Tuning a helical minibinder against a Poribacteria AIG2-like protein

A tryptophan on one of the target's helices, with a lysine just before it, gives this site its landmark: a broad indole ring beside a positive charge. Further along lies a stretch rich in tyrosines. The target is a gamma-glutamylcyclotransferase AIG2-like domain-containing protein from a Poribacteria bacterium, and the binder is a 91-residue miniprotein that meets it with two helices. The interfaces here are generated by a model, and their scoring predicts binding effects without measuring them.

Target sequence: MQYFAYGSNMNVSQTQQRCPGITRIGTYQLKGFRLIFNYHADIVPAEACIVHGGLWNITEDHEIALDMYEGYPTYYGKYYEDEVMFYRMRDASEDLVPPSKWYLQIVIQGYKDFGLTQDDFEESLGVQQLGLTQTDLEERLGVSMDELARLFSRVTTSPVYR

Starting binder: DDSDEEELRKVARKLNPLLIDIHRYARMLPDMEFFRDYLKKNGDRDELDEFLEEGEEEMKEIERQYRKAKRDFEKVYREYIRLRRKLRERR

Modelled complex:
């Protein structure tokens, strides 16, 4: 089964620990959605938007592990488009809540693990499509744009696979 | 009576948000534990030191909020069960 990750499960090291033997397929773009943060990453319908993320090939055992991590079916539900499975929060709040800076760093390292850029991350958030200001983006992320740029520009050794 | 049924519905609507909070806080701790271990292996000393100073305090606060959400859920759940039983006995 194909699984689309747009949050912390883009982090290859974390996902391989949770899902031993998982197979990375590559980058993927989910059309008609935009990325938000409500403590954790979520995606909501948004015409003319896309979400960048990572595509994994998963087994039933992998899906069970992911379900436990996601708090399925209470915290996140499952959705399918073109036979690609992804999680969305079941109770998507209109109140946006910035992630912890530690969780955000996991997500950003996940983008970097898939070769995605800060521009890709901002596109996922709908910055251009919604006309978000720098202040809007900083409030949604809980970090300054300088901090965000530093997180993407850091040179870190990331285990891609074991 | 209709007022008891309305009160049951009001109490029932409080349960799901509290359960969501429980899951939210429960998930936040493993993410932070993972990130600490990741920094020990792959990060520099300054990043790890920042986590040890600030992240561990944040983890303690998250655990406190987790315990509070569980207590609040249990309180509301007991009231829900009480009202449901009361309505069944009236029939």
């Amino acid at each position: 089964m194909q699984y689309f990750a747009y949050g912390s499960n883009m982090n290859v090291s974390q996902t391989q620990q949770r899902c031993p033997g998982i197979t990375r397929i590559g980058t993927y773009q989910l059309k008609g959605f935009r990325l938000i943060f409500n403590y954790h990453a979520d995606i909501v319908p948004a015409e003319a938007c896309i979400v960048h993320g990572g595509l994994w090939n998963i087994t039933e055992d992998h899906e069970i592990a992911l379900d436990m991590y996601e708090g399925y079916p209470t915290y996140y539900g499952k959705y399918y488009e073109d036979e690609v499975m992804f999680y969305r929060m079941r109770d998507a709040s209109e109140d946006l809540v910035p992630p912890s800076k530690w969780y955000l760093q996991i997500v950003i390292q996940g983008y970097k693990d898939f070769g995605l850029t800060q521009d890709d991350f901002e596109e996922s958030l709908g910055v251009q499509q919604l006309g978000l200001t720098q202040t809007d983006l900083e409030e949604r992320l809980g970090v300054s744009m300088d901090e965000l740029a530093r997180l993407f520009s850091r040179v870190t050794t990331s285990p891609v696979y074991r | 009576d209709d007022s008891d049924e309305e009160e049951l519905r009001k109490v029932a609507r409080k349960l799901n948000p509290l359960l969501i909070d429980i899951h939210r806080y429960a998930r936040m701790l493993p993410d932070m534990e993972f990130f600490r271990d990741y920094l020990k292996k792959n990060g520099d000393r300054d990043e790890l030191d920042e986590f040890l100073e600030e992240g561990e305090e944040e983890m303690k606060e998250i655990e406190r909020q987790y315990r509070k959400a569980k207590r609040d859920f249990e309180k509301v759940y007991r009231e829900y069960i009480r009202l449901r039983r009361k309505l069944r006995e009236r029939r």

The tryptophan is the target's W102 and the lysine its K101. The binder's first helix runs from the target's T74 and Y75, past Y69, to S13 and W102, while its second lies by W102, K101 and R154. Below, mutated residues are always the binder's and the residues they touch are the target's. Each mutant is compared with the parent sequence, meaning the best design so far.

We begin with Y38→H on the first helix, where the tyrosine only brushes S13, Q109 and the loop from T156 to P159. The prediction is essentially unchanged, and the parent sequence stays. Histidine finds no lasting partner, so there was probably little here to lose.

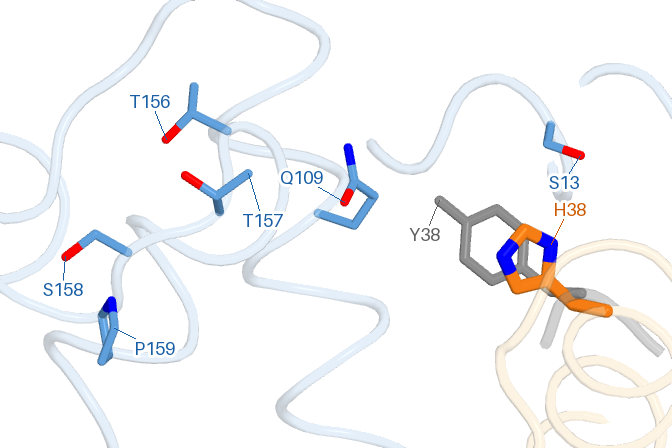
Y38→H near the target's S13, Q109 and T156 to P159, with the old side chain gray, the new one orange and target residues blue. Dashes in these pictures mark polar contacts in a single prediction; the text follows the consensus of the predictions, so the two can differ.

Next come R27→L and E58→L. R27, on the first helix, hydrogen-bonds to S8, Y69 and Y76, leans on H40 and forms a salt bridge with E70; E58, on the second, hydrogen-bonds to W102. The mutant underperforms in silico, and the model cannot place it reliably. Leucine can make none of those polar bonds, though either loss could be responsible.

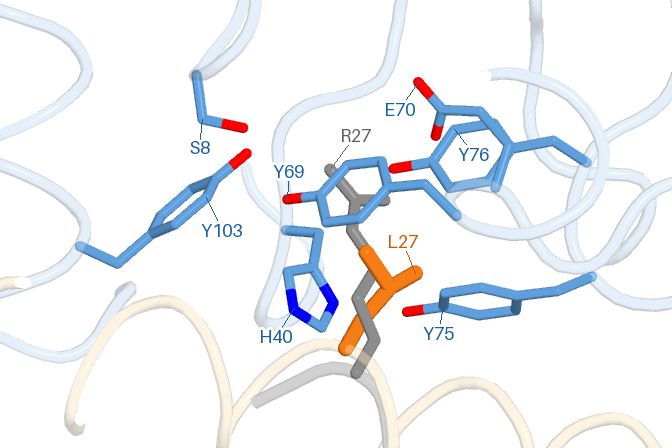
R27→L amid the target's S8, H40, Y69, E70, Y75, Y76 and Y103.

F51→L alters a second-helix ring that rests against W102. This scores far below the parent sequence, with no dependable binding mode. Since the mutation stands alone, the loss belongs to it; leucine presumably lacks the broad, flat face that suits the indole.

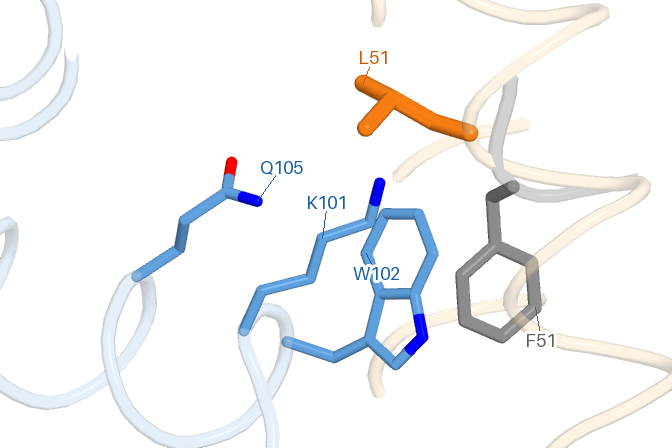
F51→L, laid onto the earlier design's pose, beside the target's K101, W102 and Q105.

F34→W and F51→Y change two rings, the first lying against S13, Q14 and Q17, the second against W102. The pair is a predicted gain and becomes the parent sequence. W34 reaches N11 and I106, keeps S13 and Q14, and hydrogen-bonds to Q17, while Y51 stays on W102. A larger ring with a hydrogen-bond donor plausibly suits the polar patch around Q14, but the credit cannot be divided.

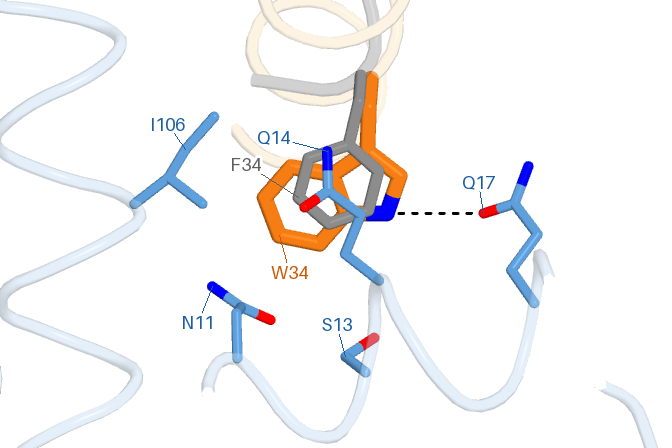
F34→W with the target's N11, S13, Q14, Q17 and I106.

F35→Y adds a hydroxyl to a first-helix ring nestled against W102, Q105 and I106, and E58→N shortens the side chain bonded to W102. The mutant comes out far behind in the prediction and has no trustworthy pose. The hydroxyl may crowd its neighbours, or asparagine may fall short of the indole.

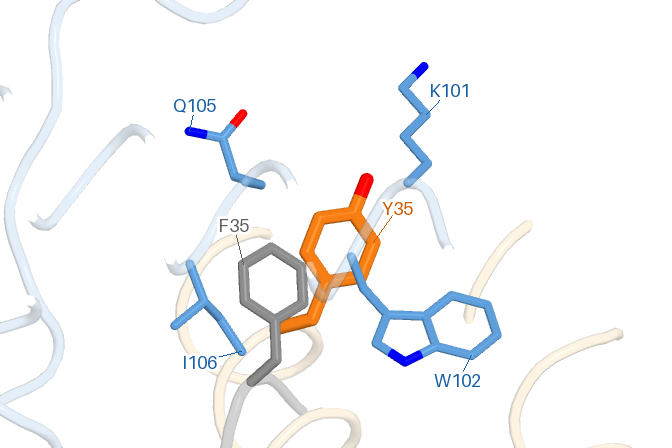
F35→Y facing the target's K101, W102, Q105 and I106.

F35→L alone swaps that same ring, with its contacts to W102, Q105 and I106, for an aliphatic group. It outperforms the parent sequence in silico and replaces it. Leucine touches only W102, but elsewhere the binder's R27 trades a hydrogen bond to Y69 for one to H40, its M28 reaches Y103, and its E58 bonds to S100. Less bulk perhaps lets the helices settle more comfortably.

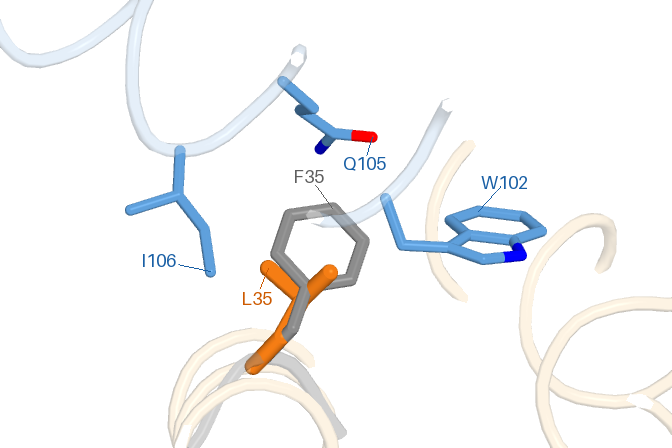
F35→L against the target's W102, Q105 and I106.

E54→L and E58→T remove two second-helix carboxylates, one paired with K101 and the other hydrogen-bonded to S100 and W102. The result is a large predicted loss. Both new residues lie against W102, but the polar bonds are gone, and the binder's R27 loses its bond to H40 and its close contact with E70. Nonpolar contact appears a poor substitute for these acids.

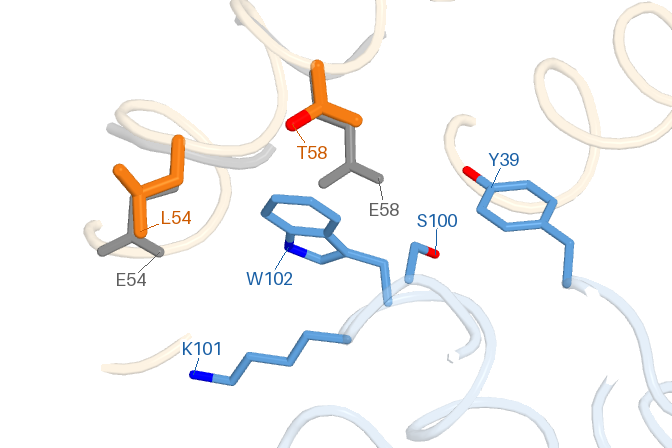
E58→T and E54→L near the target's Y39, S100, K101 and W102.

L35→V trims a side chain touching W102, while E54→A deletes the partner of K101. This mutant is far inferior by the score, and its position on the target is uncertain. The missing salt bridge is a plausible cause, although this pair alone cannot establish that.

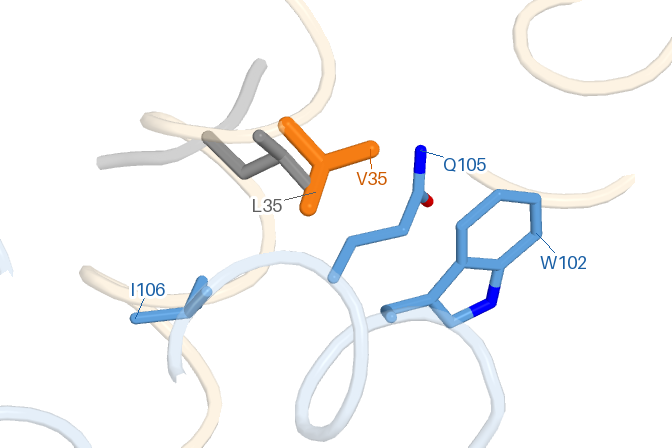
L35→V by the target's W102, Q105 and I106.

L35→V appears again, now with R24→K on the first helix, where arginine lies along Y39 and Y75. The mutant scores level with the parent sequence, which is retained. Lysine keeps both tyrosines, and valine touches I106 as well as W102. With valine tolerated here, E54→A becomes the likelier source of the previous loss.

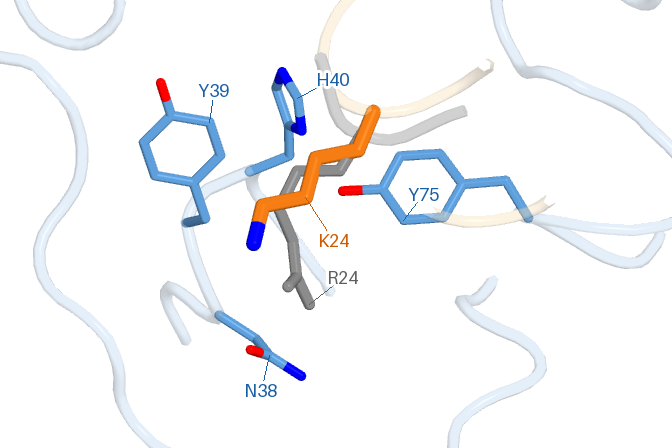
R24→K among the target's N38, Y39, H40 and Y75.

E58→Q neutralizes the partner of S100 and W102, and I62→F enlarges a second-helix residue that grazes Y39. The prediction puts this mutant far behind. Glutamine merely skims W102, phenylalanine gets no firmer hold on Y39, and the binder's R27 loses contacts with H40, E70 and Y75. An amide of the same length seems not to replace the carboxylate, though the added bulk at 62 may contribute.

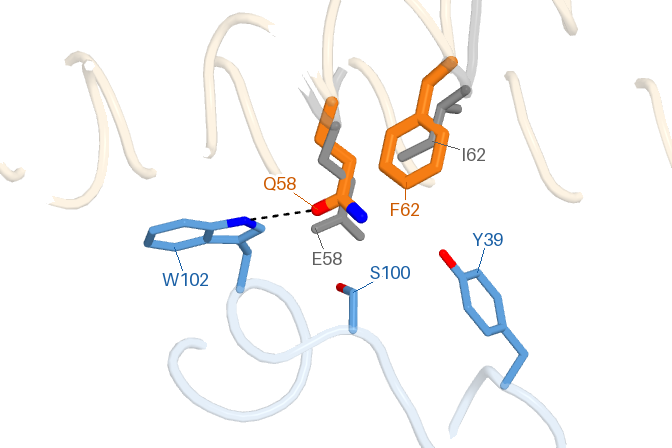
E58→Q and I62→F near the target's Y39, S100 and W102.

R24→L changes the side chain lying on Y39 and Y75, and E58→D shortens the one bonded to S100 and W102. The mutant scores far below the parent sequence and yields no convincing complex. Aspartate keeps the charge, so reach may matter at 58, but branched leucine might also fit the tyrosines poorly.

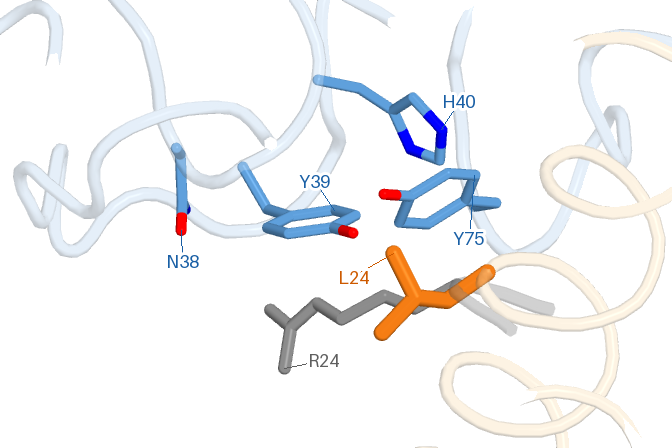
R24→L beside the target's N38, Y39, H40 and Y75.

M28→A and P30→E both fall in the first helix, where methionine touches Y39, H40 and Y103 and proline has no stable partner. The mutant is superior by the score and takes over as the parent sequence. Alanine keeps only Y39, while E30 lies against Y69 and forms a salt bridge with R18. The binder's R27 regains its bond to Y69, losing the one to H40. Proline lacks the backbone NH a helix needs, so its removal may help, as may the new contacts or the smaller residue at 28.

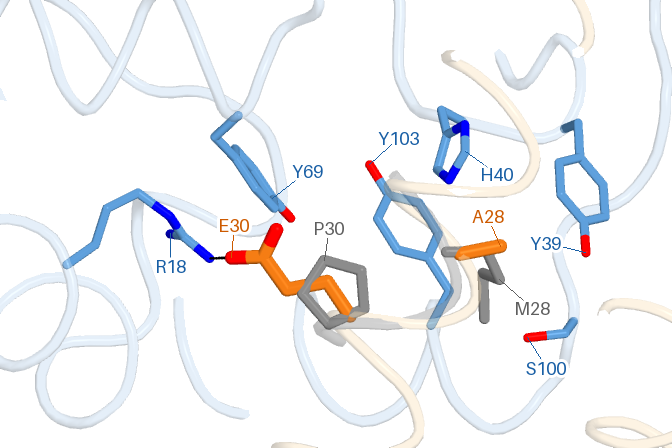
M28→A and P30→E with the target's R18, Y39, H40, Y69, S100 and Y103.

L8→W changes an early first-helix position with no regular target contact. The score hardly moves, and the mutation is dropped. Tryptophan finds no partner either, probably being too far from the interface.

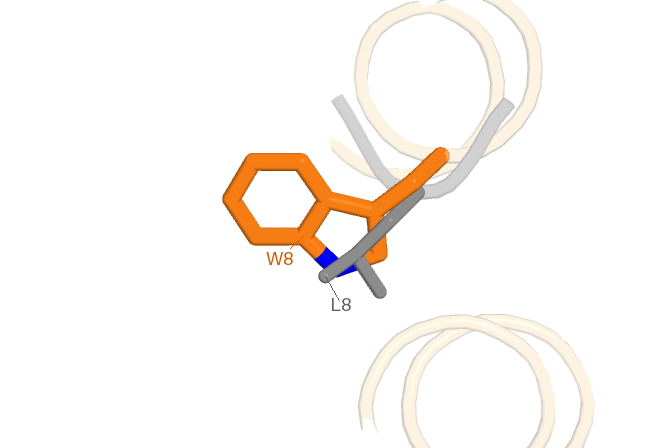
L8→W, with no target residue close enough to draw.

Y38→R replaces a ring that now touches S13 and hydrogen-bonds to S158, while A69→Y alters a second-helix residue clear of the target. The prediction is a draw, leaving the parent sequence in place. Arginine just reaches T157 and the new tyrosine engages nothing. As with histidine at 38, this edge seems undemanding.

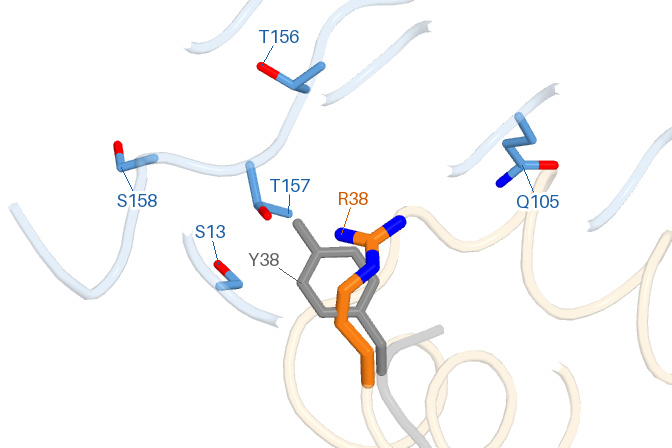
Y38→R near the target's S13, Q105 and T156 to S158.

H23→V and M32→W alter first-helix residues touching, respectively, G71, T74 and Y75, and W102. The mutant underperforms the parent sequence in silico. Valine keeps only Y75, and W32 stays on W102. The binder's L35 and Y51 pick up Q105, but its E47 loses R154. Either thinner coverage of the T74 loop or crowding beside W102 could explain the decline.

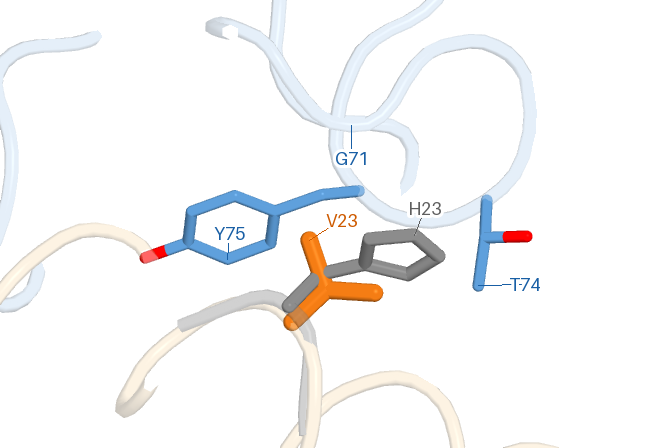
H23→V against the target's G71, T74 and Y75.

R24→M removes the charge alongside Y39 and Y75, and K40→S changes a first-helix residue with no consistent partner. There is no appreciable predicted change, and neither is kept. Methionine holds both tyrosines, suggesting that a long, unbranched chain serves at 24 with or without charge.

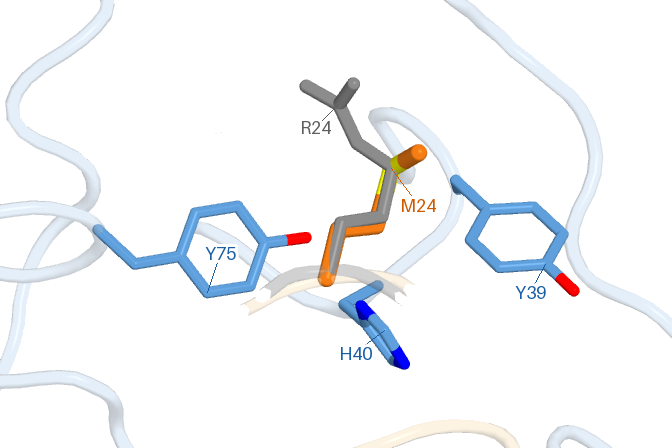
R24→M with the target's Y39, H40 and Y75.

E30→I and E50→Q remove two acids. E30 pairs with R18 and touches Y69; E50, on the second helix, touches W102 and pairs with K101, R150 and R154, but sits near the like-charged E147. The mutant ties with the parent sequence and is set aside. Both aromatic contacts survive, while the salt bridges vanish. Relief of repulsion may offset some loss, and the R18 bridge now looks a less likely reason for the earlier gain.

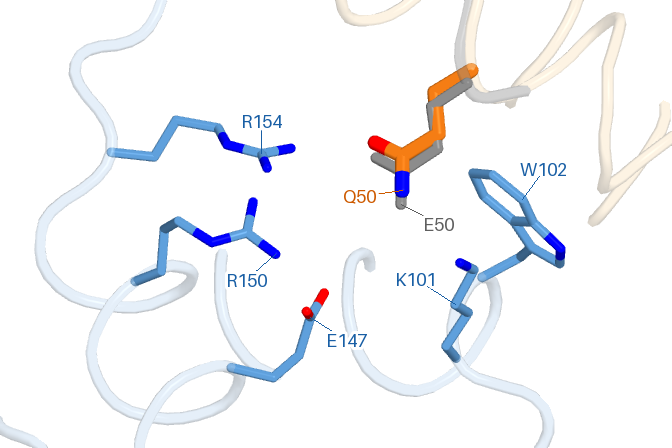
E50→Q among the target's K101, W102, E147, R150 and R154.

P17→G replaces a first-helix proline that makes no sustained target contact. It scores on a par with the parent sequence and is not adopted. Glycine touches nothing either, and as another poor helix former it may offer little structurally.

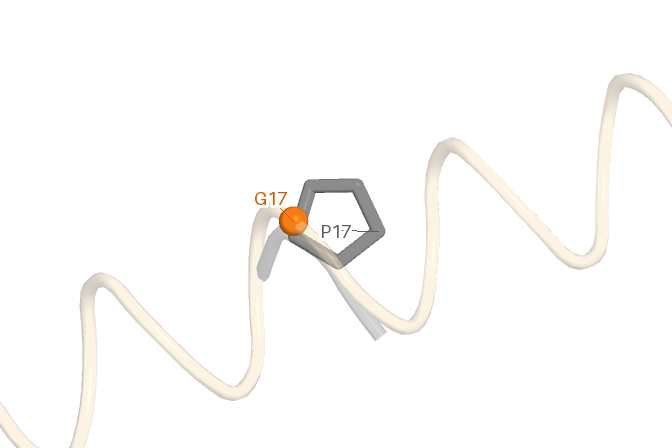
P17→G, with no target residue within drawing range.

The best design overall carries M28→A, P30→E, F34→W, F35→L and F51→Y. It scores far above the start, with a confidently modelled interface.

Final binder: DDSDEEELRKVARKLNPLLIDIHRYARALEDMEWLRDYLKKNGDRDELDEYLEEGEEEMKEIERQYRKAKRDFEKVYREYIRLRRKLRERR

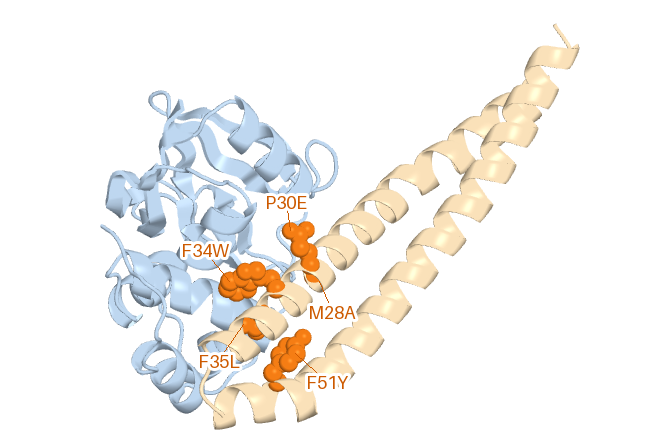
The final complex, with the target pale blue, the binder pale orange and side chains that differ from the start as orange spheres.

The predictions favor surrounding the target's W102 with an aromatic ring at binder position 51, a modest aliphatic residue at 35, and glutamates at 54 and 58 for K101 and the indole. Leucine at 51 is the clearest thing to avoid. Every mutant altering either glutamate falls behind, though always with a second mutation present. The charges at 30 and 50 appear dispensable.

Along the first helix, the predictions favor keeping R27 in its polar network with the target's S8, Y69, E70 and Y76, H23 by the T74 loop, and a long, unbranched chain at 24 for Y39 and Y75. Tryptophan at 34, alanine at 28 and a replacement for proline at 30 all belong to predicted gains, each as part of a pair. Valine at 23 together with tryptophan at 32 is disfavored, while positions 8, 17, 38, 40 and 69 tolerate the changes tried.